# Mutating a minibinder against orotate phosphoribosyltransferase

Target, orotate phosphoribosyltransferase: MSRLHNLSEKDVQSVVDEFVVGLPEFDAVIGLPGAEALARALAALRGTPAVLVHRDPESGWWTFGAEPAERTQQAVIVTEHFTDGLPELEVVVHASKLGYLVQWVACAVERTNEPGRSRLELQGLHILPAVQLADTPRGLVMERRFPQP

Starting binder: MSEEIRKAFKEFFRHYADGDFSEEELDEIADLFFKILDEYGIDPENITKEDIEKFERNYPKILKLAQENLPGFKPKQLAIFYLFLVYLYRRRR

This is the structural model for those sequences.
């Protein structure tokens, strides 16, 4: 039986430490479902608000927990698993309408055999994974980004 | 082209797009969306995975075309076009 695993507090802090090093300045963190711990931890480290988003099950639209405090507030999106990129792109577009400027998506795990990275890079977005996993003929293998900073 | 799909596009665009759009502006934007699909041979009634990939491969050219036809067209508006195309593909499955 497969079981969904939440990141431990140690794992959350380790991931957030990678995000802090790799991300530019921002004024808010937007956390997708499943990334609340990551979003709150990153926001706490940088002294910013954490805005959690949820998809309303009736309408199918995204609901933001808050609107930006200032016009054109810089924000980063944080997600746990980054695969096809569609939820993230929907949130990016909706966030832009609300007055957030999003240029970065940080994720704990990126599945590199999924189209998410190329899909978001078409939009001029930057993707910062803590870990990259790829499907190969022999199974999942860990990948690292190139070049390493 | 199905009037249902056109109506759905306009509702989708109004939902995501930043700004207030008159009905006339939404009609111009819808005309552009369907013109782009026509130019790339994409049938909105039967979207395929290959159609999505074609839109992706031509994304910079499509953005340029959109901006030439509607001055002030923004890159995020093309993202809405793309999302709607993917939405049509997924709803039909």
């Amino acid at each position: 039986m497969s079981r969904l695993h939440n990141l431990s507090e140690k794992d959350v802090q380790s991931v957030v430490d990678e995000f802090v090093v790799g991300l530019p300045e921002f004024d808010a963190v937007i956390g997708l479902p499943g990334a609340e711990a990551l979003a709150r931890a990153l926001a706490a480290l940088r002294g910013t608000p954490a805005v959690l988003v949820h998809r309303d099950p009736e309408s199918g639209w995204w609901t933001f927990g808050a609107e930006p405090a200032e016009r054109t507030q810089q924000a980063v999106i944080v997600t746990e698993h980054f695969t096809d990129g569609l939820p993230e792109l929907e949130v990016v577009v909706h966030a832009s309408k609300l007055g957030y400027l999003v240029q970065w998506v940080a994720c704990a795990v990126e599945r590199t055999n999924e189209p998410g990275r190329s899909r978001l890079e078409l939009q001029g977005l930057h993707i910062l994974p803590a870990v990259q996993l790829a499907d190969t003929p022999r199974g999942l293998v860990m990948e690292r980004r190139f070049p390493q900073p | 082209m199905s009037e249902e799909i056109r109506k759905a596009f306009k509702e989708f665009f109004r939902h995501y797009a930043d700004g207030d759009f008159s009905e006339e502006e939404l009609d111009e934007i819808a005309d552009l969306f369907f013109k782009i699909l026509d130019e790339y041979g994409i049938d909105p009634e039967n979207i395929t995975k290959e159609d999505i990939e074609k839109f992706e491969r031509n994304y910079p050219k499509i953005l340029k075309l959109a901006q030439e036809n509607l001055p002030g067209f923004k890159p995020k508006q093309l993202a809405i076009f793309y999302l709607f195309l993917v939405y049509l593909y997924r709803r039909r499955r």

All structures and binding outcomes here were computed, not measured.

## Serine in place of His15, leucine in place of Ala17

Checked in silico, serine in place of His15 with leucine in place of Ala17 looked like a downgrade. Ser15, in the binder's first helix, kept histidine's contact with target Trp61 and its backbone hydrogen bond to target Lys97. Loop position 17 still only grazed that lysine. Binder Arg14, however, lost its own backbone hydrogen bond to Lys97, a possible cost that could not be assigned to either mutation. Both were dropped.

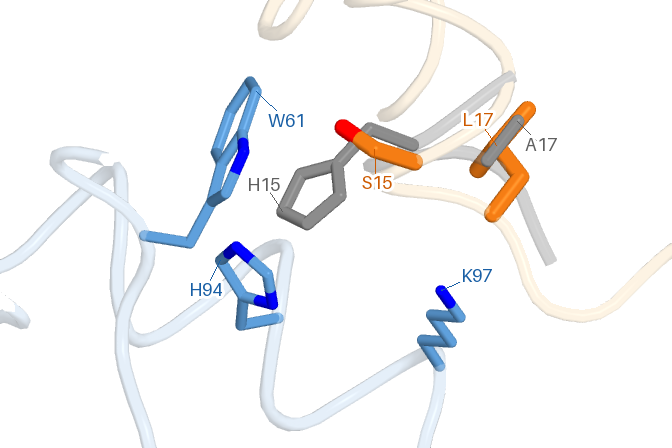
Serine in place of His15 and leucine in place of Ala17, with old side chains gray, new ones orange, and target Trp61, His94 and Lys97 blue. Dashes in these pictures mark polar contacts in a single prediction; some don't hold up in repeat predictions, and the text doesn't count them.

## Tyrosine in place of Arg14, phenylalanine in place of Tyr16

Put simply, with tyrosine in place of Arg14 and phenylalanine in place of Tyr16, the binder was predicted to stick much as before. Position 14 still bonded to target Lys97 through its backbone, which needs no particular side chain. Phe16 kept tyrosine's contacts with target Trp61, Val93 and His94 and added Glu90, suggesting that the hydroxyl was dispensable. The starting design remained the current lead.

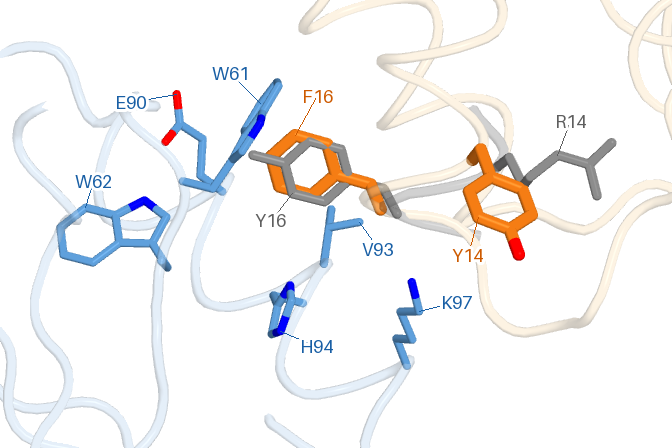
Tyrosine in place of Arg14 and phenylalanine in place of Tyr16, with target Trp61, Glu90, Val93, His94 and Lys97.

## Serine in place of Glu56

Serine in place of Glu56 was flagged by the prediction as probably looser than the current lead. From the binder's third helix, glutamate had formed a salt bridge with target Arg119 and rested against target Leu122. Short, uncharged serine lost the bridge and merely brushed the leucine, which may explain the decline. Binder Arg90 also lost contact with target Leu86. Glu56 stayed.

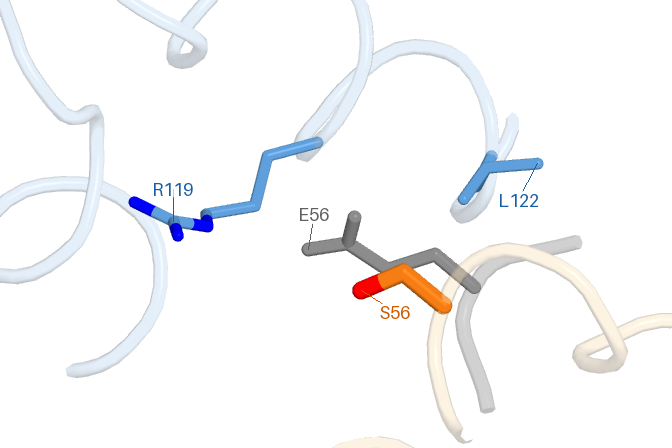
Serine in place of Glu56, with target Arg119 and Leu122.

## Tryptophan in place of Tyr16, glutamine in place of Leu83

The takeaway for tryptophan in place of Tyr16 with glutamine in place of Leu83 was that predicted binding deteriorated sharply. Trp16 kept target Val93 and His94 but left Trp61 for Ser96 and Lys97. In the binder's fourth helix, Leu83 had nestled against target Leu89, Glu90 and Val93, whereas polar glutamine reached only Val93.

The whole binder shifted, and its Arg14 and His15 lost their backbone hydrogen bonds to target Lys97. Extra bulk at 16, lost hydrophobic packing at 83, or both could have been responsible. Neither mutation was kept.

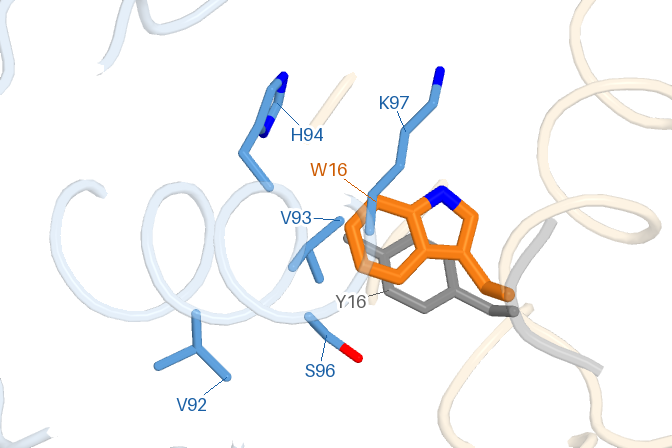
Tryptophan in place of Tyr16, with the old binder overlaid on the new pose beside target Val93, His94, Ser96 and Lys97.

## Phenylalanine in place of both Tyr16 and Tyr59

With phenylalanine engineered in place of both Tyr16 and Tyr59, the target was predicted to find the binder a far looser partner. Phe16 preserved the contacts with target Trp61, Val93 and His94. Tyr59, in the binder's third helix, had lain against target Leu122 and Gln123 and hydrogen-bonded to the latter. Phe59 only touched Gln123.

Elsewhere, binder Lys76 met target Ser96, and binder Arg90 left target Leu86. Since Phe16 had been tolerated earlier, suspicion fell on position 59, although no design tested Phe59 alone. The pair was discarded.

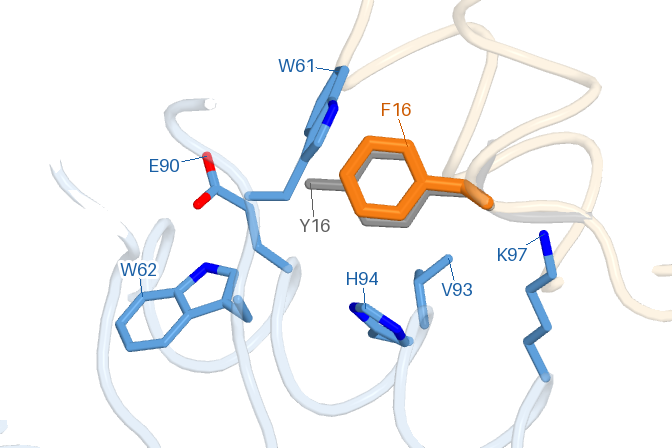
Phenylalanine in place of Tyr16, with target Trp61, Val93 and His94.

## Asparagine in place of Leu83

For asparagine in place of Leu83, the predicted outcome was a large loss of affinity. Asparagine retained target Leu89 but gave up Glu90 and Val93, and binder Tyr82 stopped leaning on target Arg119. This mutation isolated position 83: a small polar amide apparently could not cover the largely hydrophobic patch that leucine had filled. Leu83 stayed.

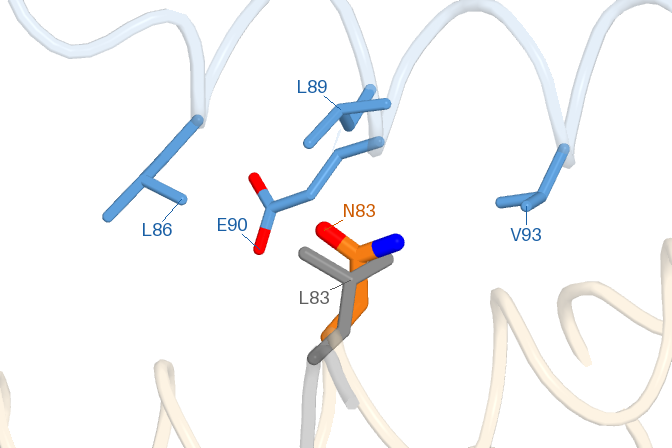
Asparagine in place of Leu83, with target Leu86, Leu89, Glu90 and Val93.

## Leucine in place of Tyr16, arginine in place of Tyr87

Checked in silico, leucine in place of Tyr16 with arginine in place of Tyr87 looked like an upgrade. Leu16 reached target Trp61, Val93 and His94 just as the aromatic ring had. Tyr87, in the binder's fourth helix, had made no lasting contact, whereas arginine formed a salt bridge with target Glu90, despite approaching the similarly charged target Arg55. Binder Lys76 also settled against target Ser96.

The new charge pair was a plausible contributor, but the two mutations were not separated. Both were carried forward in the current lead.

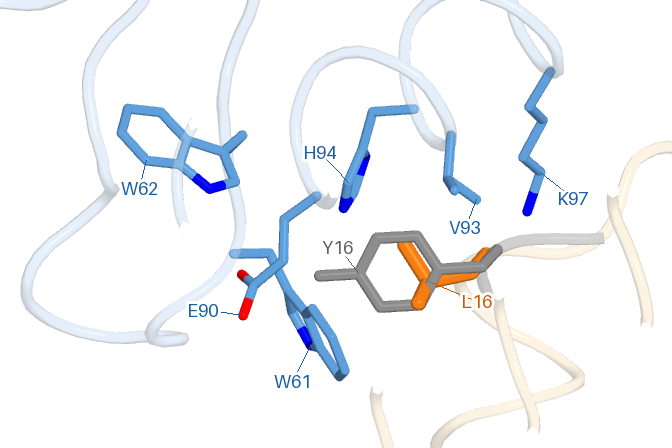
Leucine in place of Tyr16, with target Trp61, Glu90, Val93 and His94.

## Isoleucine in place of Phe12, methionine in place of Leu16

Put simply, isoleucine in place of Phe12 and methionine in place of Leu16 left the predicted grip about the same. Both first-helix positions still met target Trp61, and Met16 kept target Val93 while losing His94. This surface seemed to accept several hydrophobic shapes. The current lead was unchanged.

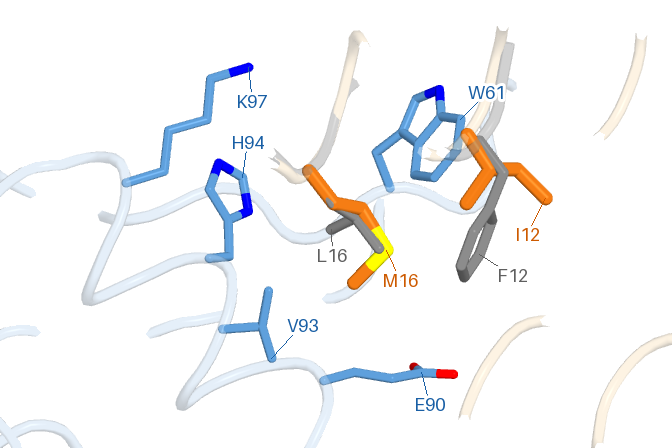
Isoleucine in place of Phe12 and methionine in place of Leu16, with target Trp61, Val93 and His94.

## Phenylalanine in place of Tyr82

Phenylalanine in place of Tyr82 was flagged by the prediction as probably tighter than the current lead. Removing the hydroxyl cost this fourth-helix residue its hydrogen bond to target Arg119, but the ring still lay against target Leu89 and Arg119 and now reached Leu86. Binder Glu56 regained its salt bridge to Arg119, which had lapsed in the current lead, while leaving target Leu122. Binder Arg90 parted from target Leu86.

A fully nonpolar ring may have suited the leucine patch better and freed the target's arginine to pair with glutamate. This design became the current lead.

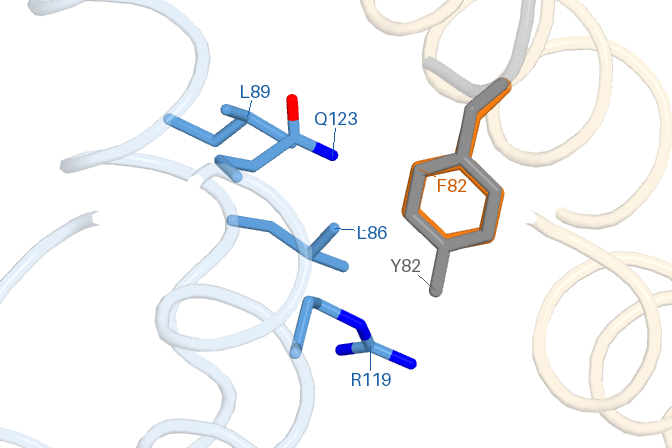
Phenylalanine in place of Tyr82, with target Leu86, Leu89 and Arg119.

## Methionine in place of Leu16

The takeaway for methionine in place of Leu16, now on its own, was that predicted binding held steady. Methionine kept target Val93 and traded Trp61 for Glu90, while binder His15 picked up target His94. The flexible side chain appeared to redistribute the packing without improving it, and Leu16 stayed.

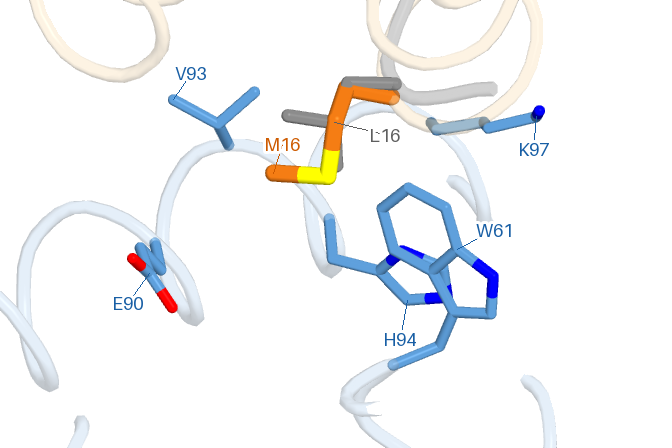
Methionine in place of Leu16, with target Trp61, Glu90, Val93 and His94.

## Phenylalanine in place of Leu83

With phenylalanine engineered in place of Leu83, the binder was expected to be a much looser partner. The ring kept target Leu89 and Glu90 but exchanged Val93 for Leu86. Its neighbours suffered too: binder Phe82 lost target Leu89 and Arg119, and binder Val86 lost target Leu86. Hydrophobicity alone seemed insufficient, probably because the larger, rigid ring disturbed the surrounding fit. The mutation was dropped.

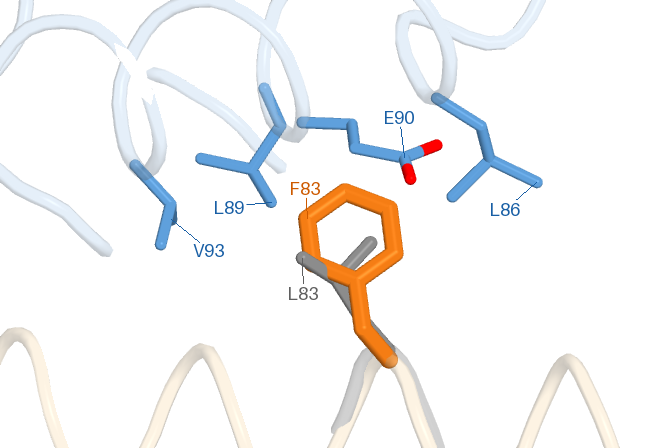
Phenylalanine in place of Leu83, with target Leu86, Leu89, Glu90 and Val93.

## Glutamate in place of Asp18, phenylalanine in place of Pro60

For glutamate in place of Asp18 with phenylalanine in place of Pro60, the predicted outcome was essentially no change in affinity. The binder's loop aspartate had rested on target Lys97, whereas the longer glutamate touched and hydrogen-bonded to target Ser96. In the third helix, Phe60 reached target Leu122, where proline had made no stable contact. The new contacts brought no evident benefit, and neither mutation was kept.

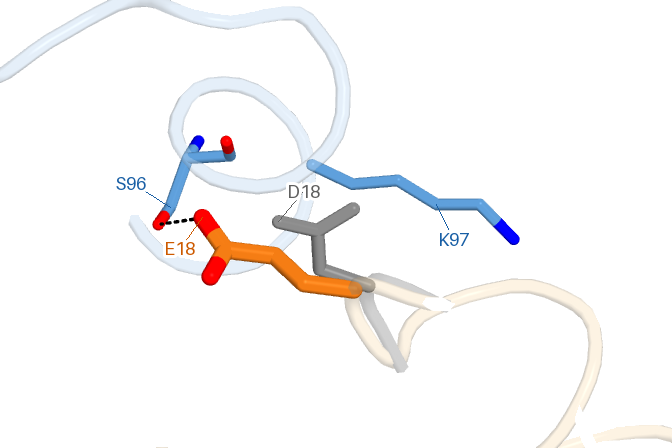
Glutamate in place of Asp18, with target Ser96 and Lys97.

## Asparagine in place of His15

Checked in silico, asparagine in place of His15 looked like a wash. Asparagine stayed against target Trp61 but lost the backbone hydrogen bond to target Lys97, suggesting that this particular bond was not essential. The current lead retained His15.

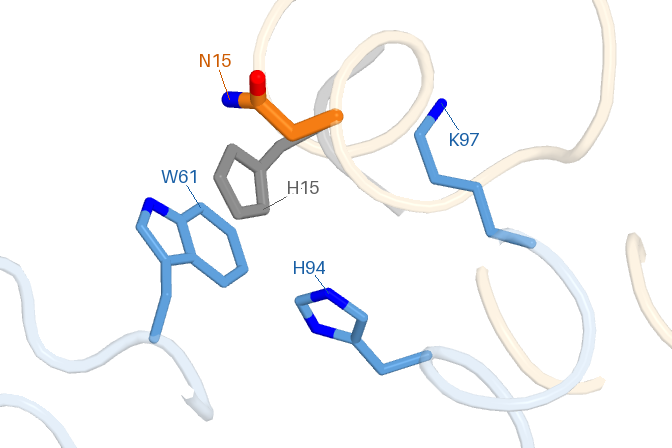
Asparagine in place of His15, with target Trp61, His94 and Lys97.

## Glutamine in place of Tyr59

Put simply, with glutamine in place of Tyr59 the binder was predicted to stick about as tightly as before. Glutamine kept target Leu122 but lost both the packing and the hydrogen bond with Gln123. Binder Glu56 added packing against target Arg119, while binder Leu16 slipped off target Val93.

The Gln123 bond therefore seemed dispensable. Contact with Leu122, which the earlier Phe59 had lacked, may have mattered more, though the two designs also differed elsewhere. Tyr59 stayed.

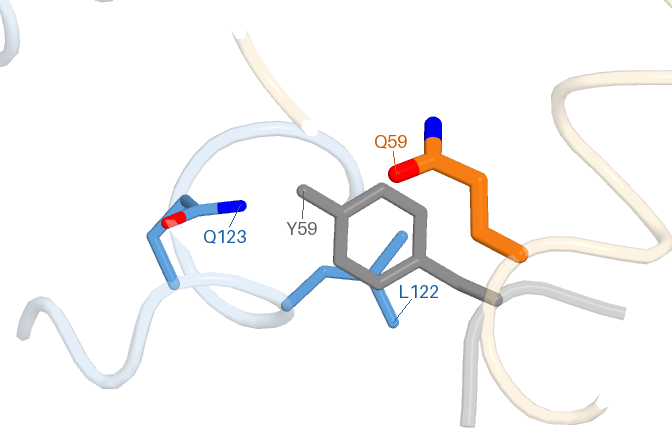
Glutamine in place of Tyr59, with target Leu122 and Gln123.

## Phenylalanine in place of both Pro60 and Leu65

Phenylalanine in place of both Pro60 and Leu65 was flagged as probably indistinguishable from the current lead in predicted binding. Neither original third-helix residue had engaged the target consistently. Phe60 again found target Leu122 without apparent benefit, and Phe65 made no lasting contact. Neither was carried forward.

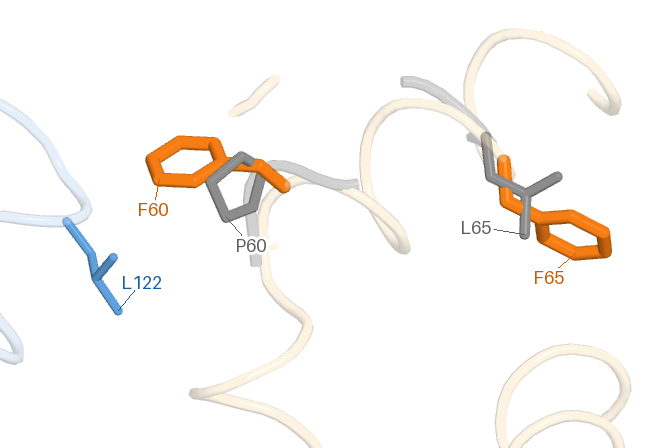
Phenylalanine in place of both Pro60 and Leu65, with target Leu122.

## Tyrosine in place of Leu83

The takeaway for tyrosine in place of Leu83 was that predicted binding deteriorated. Tyrosine kept target Glu90 and Val93 but left Leu89 to touch and hydrogen-bond with His94. Binder Lys76 and Arg87 gained hydrogen bonds to target Ser96 and the backbone of target Ser59, respectively.

However, binder Arg14, His15 and Asp18 lost their holds on target Lys97, and binder Arg90 approached the positive charge of target Arg55. The new bonds apparently did not repay the cost of accommodating the ring. Leu83 stayed.

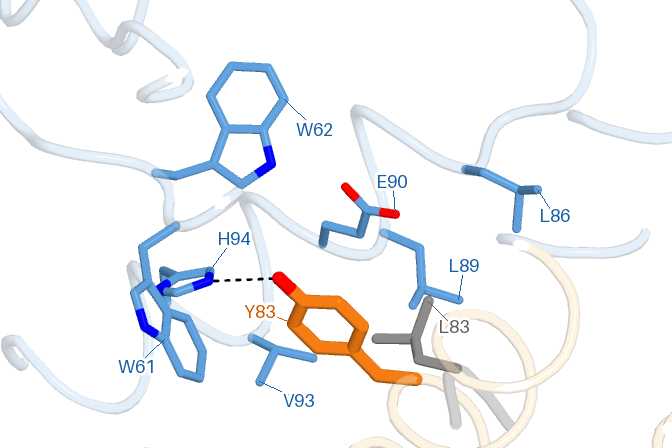
Tyrosine in place of Leu83, with target Leu89, Glu90, Val93 and His94.

## The final design and what the target wants

The best design carried leucine in place of Tyr16, phenylalanine in place of Tyr82 and arginine in place of Tyr87. It was predicted to bind far better than the start, with a confidently modelled interface.

Final binder: MSEEIRKAFKEFFRHLADGDFSEEELDEIADLFFKILDEYGIDPENITKEDIEKFERNYPKILKLAQENLPGFKPKQLAIFFLFLVRLYRRRR

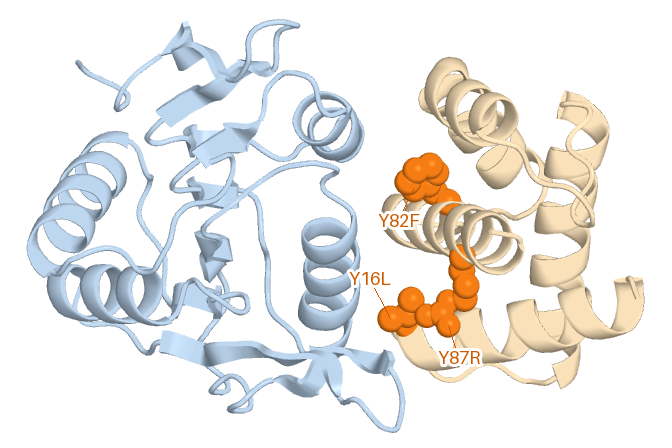
The final complex, with the target pale blue, the binder pale orange and side chains that differ from the start as orange spheres.

The predictions favored a closely fitted hydrophobic centre, with binder Ile80, Phe82, Leu83 and Val86 covering target Leu86, Leu89 and Val93. Position 83 did best with leucine, and position 82 preferred phenylalanine to tyrosine. Beside target Trp61 and Val93, binder positions 12 and 16 were more forgiving, accepting several hydrophobic side chains.

Around that centre, the predictions favored glutamate at binder position 56, opposite target Arg119, and apparently a side chain at 59 that reached target Leu122. Arg87 was favored together with Leu16, although its salt bridge to target Glu90 was absent from the final model, in which binder Arg90 paired with target Asp84.

The predictions argued against polar amides or aromatic rings at 83, serine at 56, and the pairs Phe16 with Phe59 and Ser15 with Leu17. Every design that lost the backbone hydrogen bond between binder position 14 and target Lys97 was also predicted to bind less well, so that bond appeared worth preserving.